# Side-chain swaps in a minibinder for a PadR regulator

The target is a transcription regulator PadR N-terminal domain-containing protein from the TACK group.

Target sequence: MVEIVRSFLNTINTIIILWLLSVKPRHGYEIMKEIERLTGVSLNPGVVYPFLHRLEEEGFALSRRVKEKNKTRRCYFLTAEGKRLFNRLRSLFKKRLRVFAESLMYNSRSE

Starting minibinder: MTKEELIDLQLLVEFAVLAFLADDKESVKFYTEGALKVAAKYGYQPELAKQIKDSYKAGDEKKFFKALYKLGYILDKDIEKAEAAEQ

In silico complex, binder last:
Amino acid sequence: MVEIVRSFLNTINTIIILWLLSVKPRHGYEIMKEIERLTGVSLNPGVVYPFLHRLEEEGFALSRRVKEKNKTRRCYFLTAEGKRLFNRLRSLFKKRLRVFAESLMYNSRSE
Amino acid sequence: MTKEELIDLQLLVEFAVLAFLADDKESVKFYTEGALKVAAKYGYQPELAKQIKDSYKAGDEKKFFKALYKLGYILDKDIEKAEAAEQ
């Protein structure tokens, strides 16, 4: 039970990561900071960075090393295929949320 | 399949895709098994469903992901067709 809930929350976090990358290129650190700001939950770097690497390996993201003063940081952005994946997910959620809202209104009227 | 049934199936498929990309093996199993049950119930894309099932059992991750992702793509197009027919 707890593991199923944890798996669902992890899936939601992957969607948030894709969304953040769809808005603009981001460093991994920025992604973790934004997720904490949006959800109130800090994600482990050991979760975020392997996912970003896998997105790159499968052709959904690219990365580039960028120098910022005395640091070199890796900046991630979506490929065309990554944007298509995110747009499918966004469309799917919009459609499902609409159906759910209609179901709640129907049940309220029928009871 | 109604549009709503296609959307439900697509949700399972796309969550399996995300779980695979996140290396979340338990979630991959959960969502893939759900997707295959729904696909079997409606006879939806039976050859592709067989490819997903067989590659998952064999541990062939490349074939598995390719087939799973393709099913998501086909579902997306079928949902678009269903939406167009409603207009």

All structures and binding outcomes here are computational estimates, and none has been measured.

## F20Q+L21F+D24L

F20Q+L21F+D24L gives a large predicted loss against the starting design. Originally, binder Phe20 rests against target Arg54, Leu21 sits among target Phe51, Arg54, Glu58 and Phe60, and loop residue Asp24 grazes target Asn10. The variant cannot be placed reliably, and no single swap can be blamed.

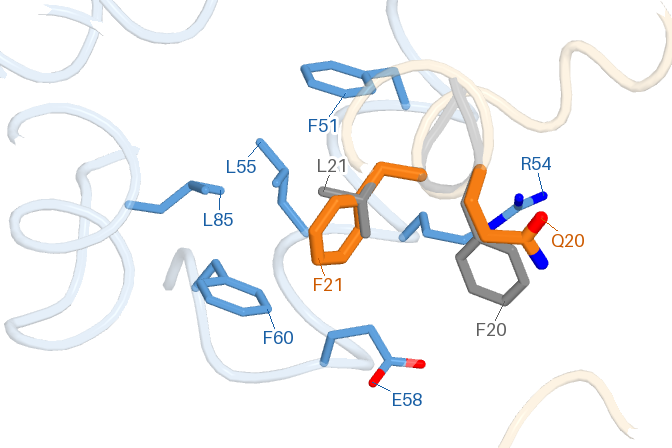
L21F and F20Q near target Phe51, Arg54 and Phe60, with old side chains gray, new ones orange and target residues blue. These views use one predicted model apiece and draw its polar contacts as dashes; only those that persist from model to model count as bonds in the text.

## Q10I

Q10I ranks far worse. Gln10, in the binder's first helix, lies against target Leu92. Isoleucine might seem a natural partner for leucine, yet no dependable binding arrangement emerges. Perhaps this position needs glutamine's polarity or flexibility.

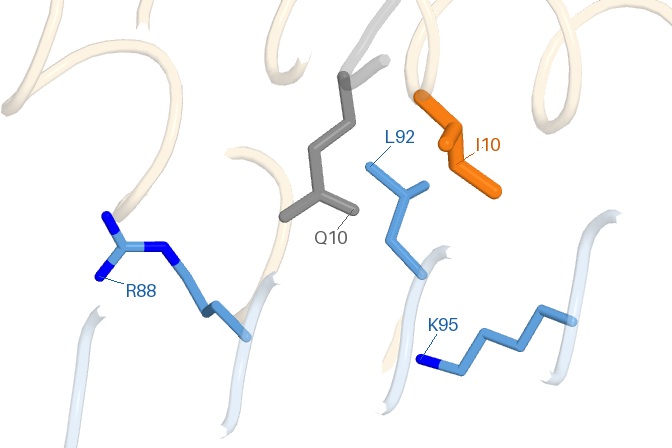
Q10I laid onto the earlier pose, beside target Arg88, Leu92 and Lys95.

## L11Q+E14N

L11Q+E14N is computed to be strongly unfavorable. Binder Leu11 and Glu14 both meet target Leu92, and Glu14 also touches target Leu89 and forms a salt bridge with Arg88. The variant's placement is uncertain, but giving up both a hydrophobic side chain and a charge pair is a plausible cause.

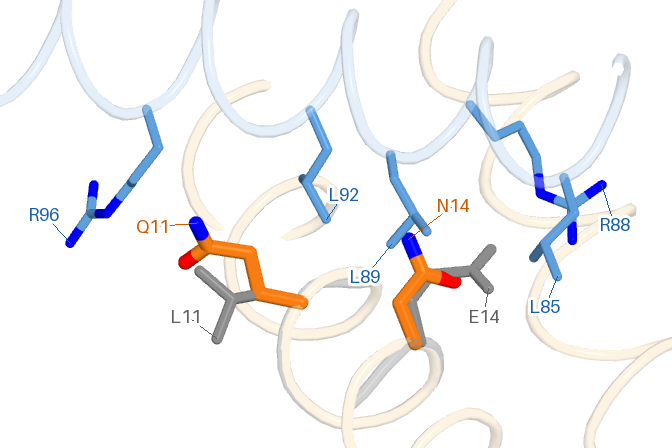
E14N and L11Q overlaid on the earlier pose, with target Arg88, Leu89 and Leu92.

## Y73D

Y73D brings a predicted gain and becomes the incumbent, the design that subsequent swaps build on. Tyr73, in the binder's fourth helix, has no consistent target contact, while aspartate just reaches target Arg88. A negative charge near that arginine may help, though the contact is marginal.

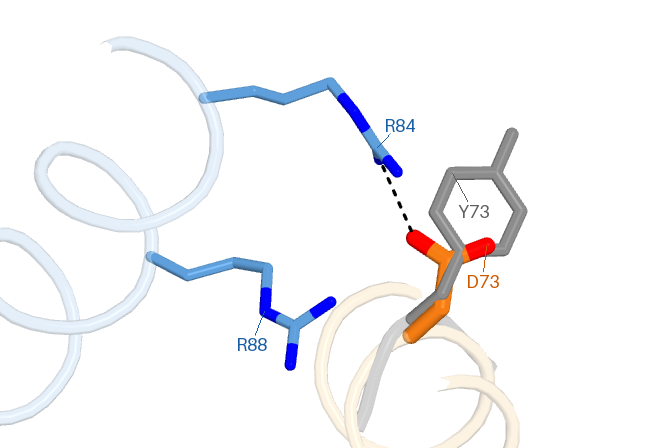
Y73D beside target Arg84 and Arg88.

## D76M

D76M leaves the ranking essentially unchanged and is not kept. Methionine leans on target Arg88 just as binder Asp76 does, suggesting that this contact does not require a charge. Binder Tyr69 adds a backbone hydrogen bond with Arg88, without evident benefit.

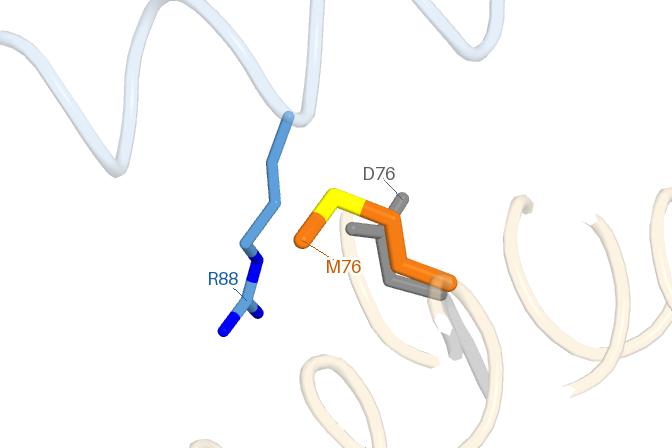
D76M next to target Arg88.

## D76E

D76E also ranks level, so Asp76 stays. The longer acid preserves the contact with target Arg88. The same backbone hydrogen bond appears at binder Tyr69, while binder Ile7 loses touch with target Leu92.

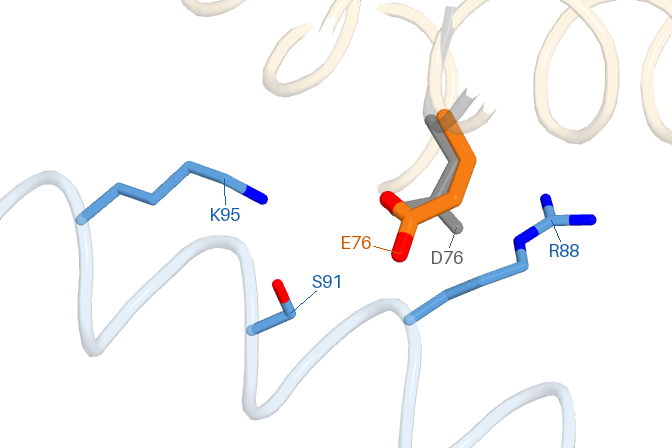
D76E with target Arg88, Ser91 and Lys95.

## L11I+L21Y+E26K

With L11I+L21Y+E26K comes a large predicted loss. In the incumbent, Leu11 meets target Leu92 and Phe93, Leu21 occupies the target's Phe51/Phe60 patch, and Glu26 pairs with target Arg6. Charge reversal at 26, bulk at 21 or altered branching at 11 could each hurt, but the modelled complex is too uncertain to tell.

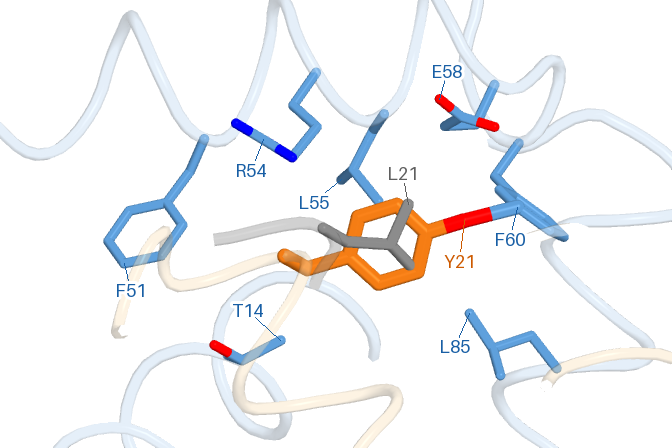
L21Y among target Phe51, Arg54, Glu58 and Phe60.

## L11A+L18F+E26Q

L11A+L18F+E26Q ranks worse. Binder Ala11 keeps target Leu92 but no longer reaches Phe93, and neutral Gln26 gives up the salt bridge to target Arg6. Binder Phe18 retains leucine's partners, target Ile15 and Leu89, and adds target Leu18 and Leu85. That wider reach does not rescue the combination.

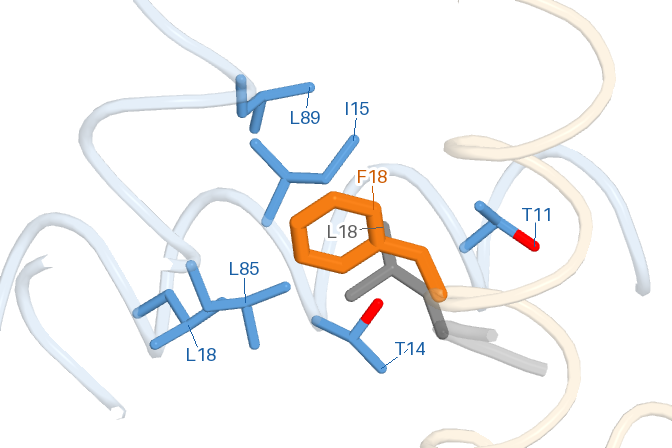
L18F with target Ile15, Leu18, Leu85 and Leu89.

## L18F

Alone, L18F is computed to be unfavorable. The ring touches target Thr14, Leu18, Leu85 and Leu89 but leaves Ile15. Binder Phe15 also loses target Phe8, and binder Ala22 loses target Phe51. Despite new polar contacts elsewhere, the rigid ring may be pushing its neighbors out of position.

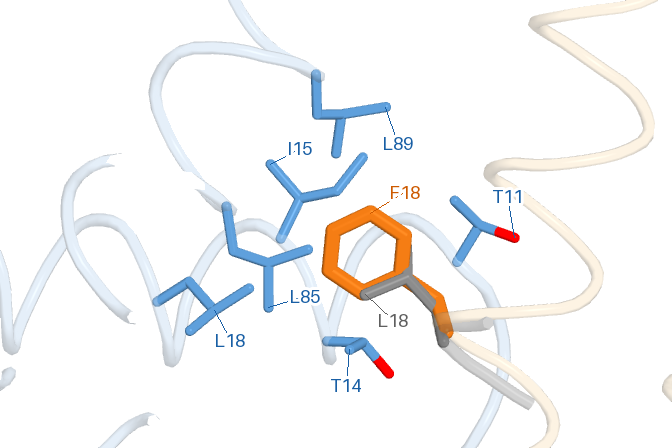
L18F amid target Thr14, Ile15, Leu18, Leu85 and Leu89.

## Q10D+L11Y+Y69Q

Q10D+L11Y+Y69Q ranks far below the incumbent. The swaps change two binder residues facing target Leu92 and remove the Tyr69 ring, which lies against target Phe60 and Arg88 and hydrogen-bonds to Glu81. Glutamine probably cannot replace that broad surface, though no trustworthy pose shows which change matters.

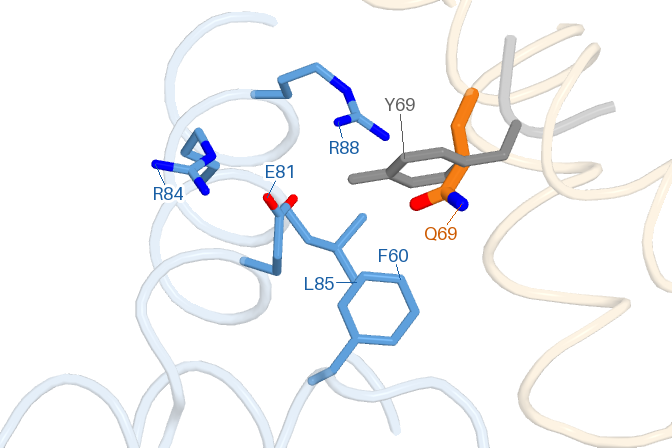
Y69Q near target Phe60, Glu81 and Arg88.

## I7L+V17Y+E83D

The result for I7L+V17Y+E83D is a predicted loss. Binder Leu7 keeps target Lys95 and Arg96 but loses Leu92. Binder Tyr17 makes fuller contact with target Leu85 than valine does, while the shorter Asp83 retains its salt bridge to target Lys95 without the accompanying packing. The lost packing may outweigh what is added.

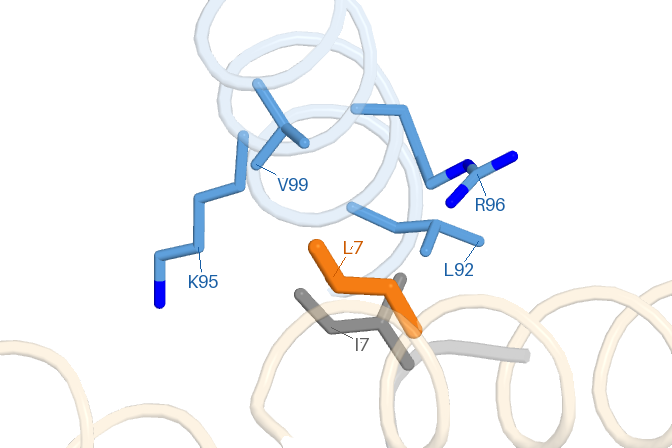
I7L beside target Leu92, Lys95 and Arg96.

## L18H+L21F

L18H+L21F is computed to be highly unfavorable. Binder His18 touches only target Thr14, abandoning Ile15 and Leu89. Binder Phe21 keeps leucine's partners and extends to target Leu55 and Leu85. A polar ring may suit the hydrophobic site poorly, although crowding at 21 could contribute too.

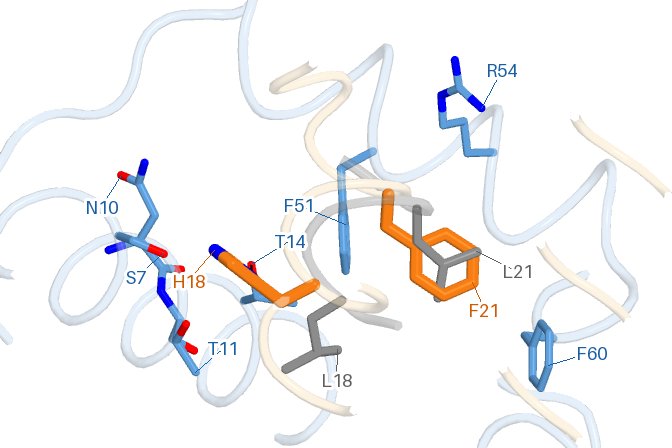
L21F and L18H with target Thr14, Phe51, Arg54 and Phe60.

## L21T

L21T produces a large predicted loss. With threonine replacing the leucine that spans target Phe51, Arg54, Glu58 and Phe60, the binder has no convincing placement. This isolated swap suggests that Leu21 is an anchor for which a short, polar side chain cannot substitute.

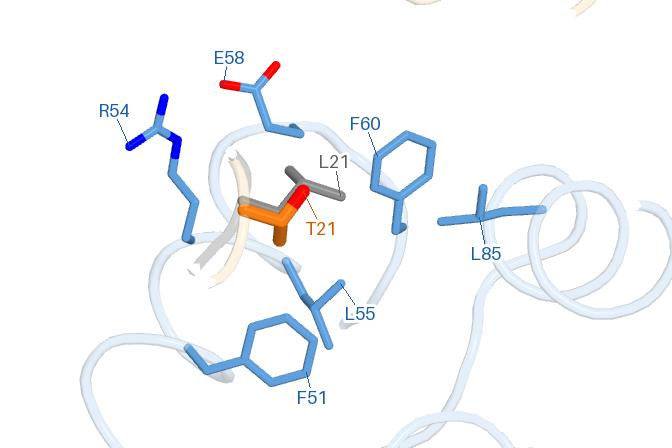
L21T facing target Phe51, Arg54, Glu58 and Phe60.

## E4V+L18M

E4V+L18M ranks better, and both swaps join Y73D in the incumbent. Binder position 4 trades a salt bridge with target Arg96 for hydrophobic contact with Val99. Binder Met18 keeps target Ile15 and Leu89 and adds Thr14, Leu18 and Phe51, perhaps because it can bend where phenylalanine cannot. Either swap could be responsible.

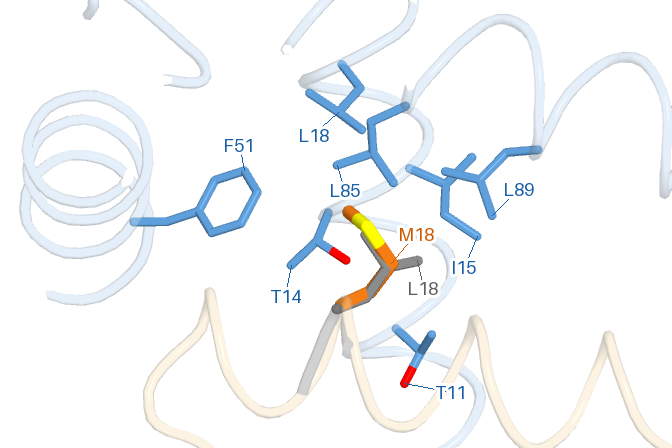
L18M among target Thr14, Ile15, Leu18, Phe51 and Leu89.

## M18L+D76M

M18L+D76M is computed to be neutral, and the incumbent stands. The restored leucine covers a smaller patch, target Thr11, Ile15 and Leu89, while binder Met76 stays against target Arg88. Since D76M alone is also neutral, leucine and methionine look interchangeable at 18, which indirectly points to E4V for the preceding gain.

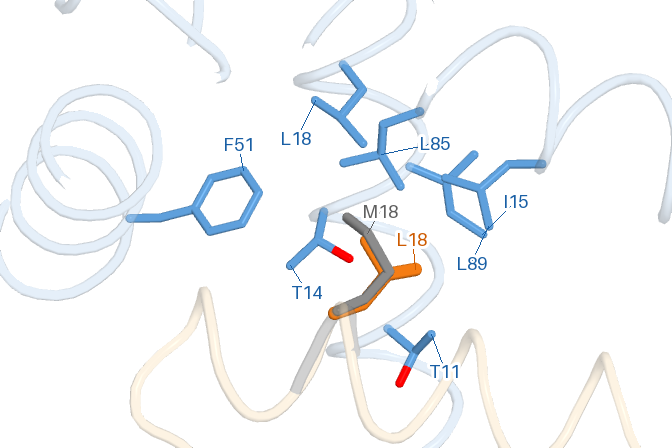
M18L near target Thr11, Ile15 and Leu89.

## E26D+F65Y

E26D+F65Y comes out as a predicted loss. Shortening binder Glu26 breaks its salt bridge with target Arg6. Binder Phe65 sits against target Phe60, whereas tyrosine only brushes Phe60 and Glu58, possibly because its hydroxyl is hard to accommodate. Both swaps erode a contact, so the cost cannot be apportioned.

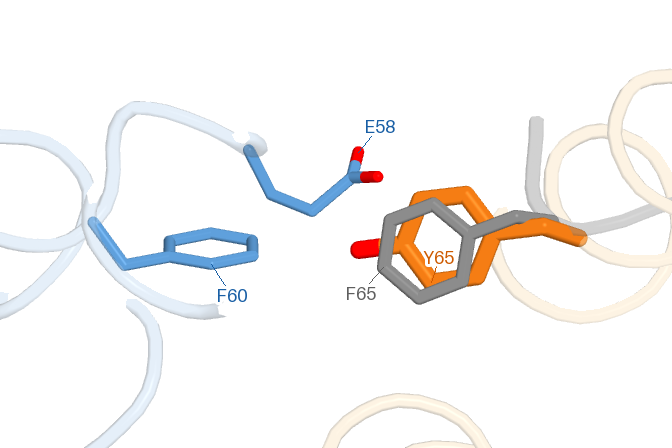
F65Y beside target Glu58 and Phe60.

## D8F+L21I+I79L

D8F+L21I+I79L ranks worse. Binder position 8 exchanges its salt bridge to target Arg96 for contact with Phe100. Binder Ile21 keeps target Phe51 and Phe60 but moves from Arg54 and Glu58 to Thr14 and Leu55, while binder Leu79 shifts from target Lys95 to Arg96. Binder Val4 and Ile7 change partners too, suggesting that the first helix settles less favorably.

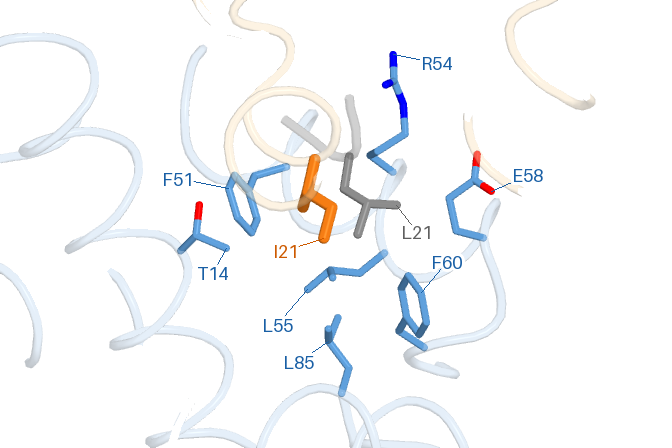
L21I with target Thr14, Phe51, Leu55 and Phe60.

## F15H+M18L+D23N

F15H+M18L+D23N is computed to be favorable and becomes the incumbent. Binder Asn23 hydrogen-bonds to target Arg54, which aspartate only skims. Binder His15 keeps target Thr11 but gives up Phe8, Ile15 and Phe93, and binder Leu18 contacts just target Ile15 and Leu89. Binder Tyr69 gains a backbone hydrogen bond with target Arg88, as it does in the neutral variants. The Asn23 bond may help, but no swap is isolated, and the contacts do not explain why losing Phe15's packing is tolerated.

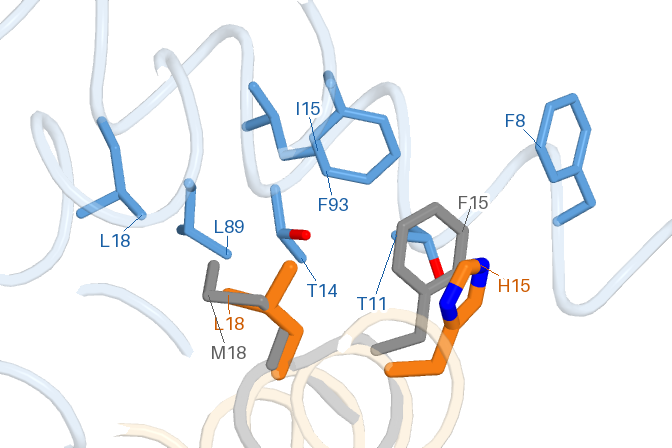
M18L and F15H near target Phe8, Thr11, Ile15, Leu89 and Phe93.

## What the predictions favor

The best design overall carries E4V+F15H+D23N+Y73D. It ranks far better than the start, and its interface is predicted with confidence.

Final sequence: MTKVELIDLQLLVEHAVLAFLANDKESVKFYTEGALKVAAKYGYQPELAKQIKDSYKAGDEKKFFKALYKLGDILDKDIEKAEAAEQ

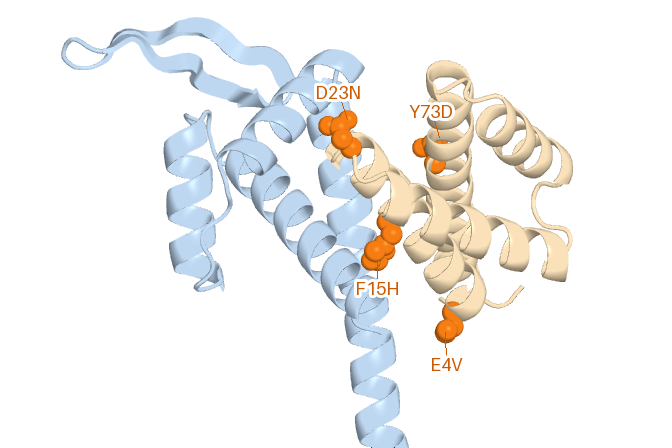
The final complex, with the target pale blue, the binder pale orange and side chains that differ from the start as orange spheres.

The predictions favor a first helix lined with moderately sized aliphatic side chains. Binder Leu21 fills the target's Phe51/Phe60 patch, and every variant replacing it ranks lower. Leucine or methionine at 18 suits target Ile15 and Leu89. Binder Ile7 and Leu11 cover target Leu92, alongside Gln10, and Val4 reaches target Val99. From the fourth helix, the aromatic Phe65 and Tyr69 meet target Phe60.

Around that core, the favored designs answer the target's basic residues with acids or hydrogen-bonding groups: binder Asp8 for target Arg96, Glu14 and more loosely Asp73 for Arg88, Glu83 for Lys95, and Asn23 for Arg54. Binder position 76 accepts aspartate, glutamate or methionine, and 15 can hold histidine.

The clearest swaps to avoid are L21T, Q10I and L18F, each a predicted loss on its own. Replacing binder Leu11 or Glu26 also looks risky, though that evidence comes only from combinations. At this surface, a side chain's fit appears to matter more than how many target residues it reaches.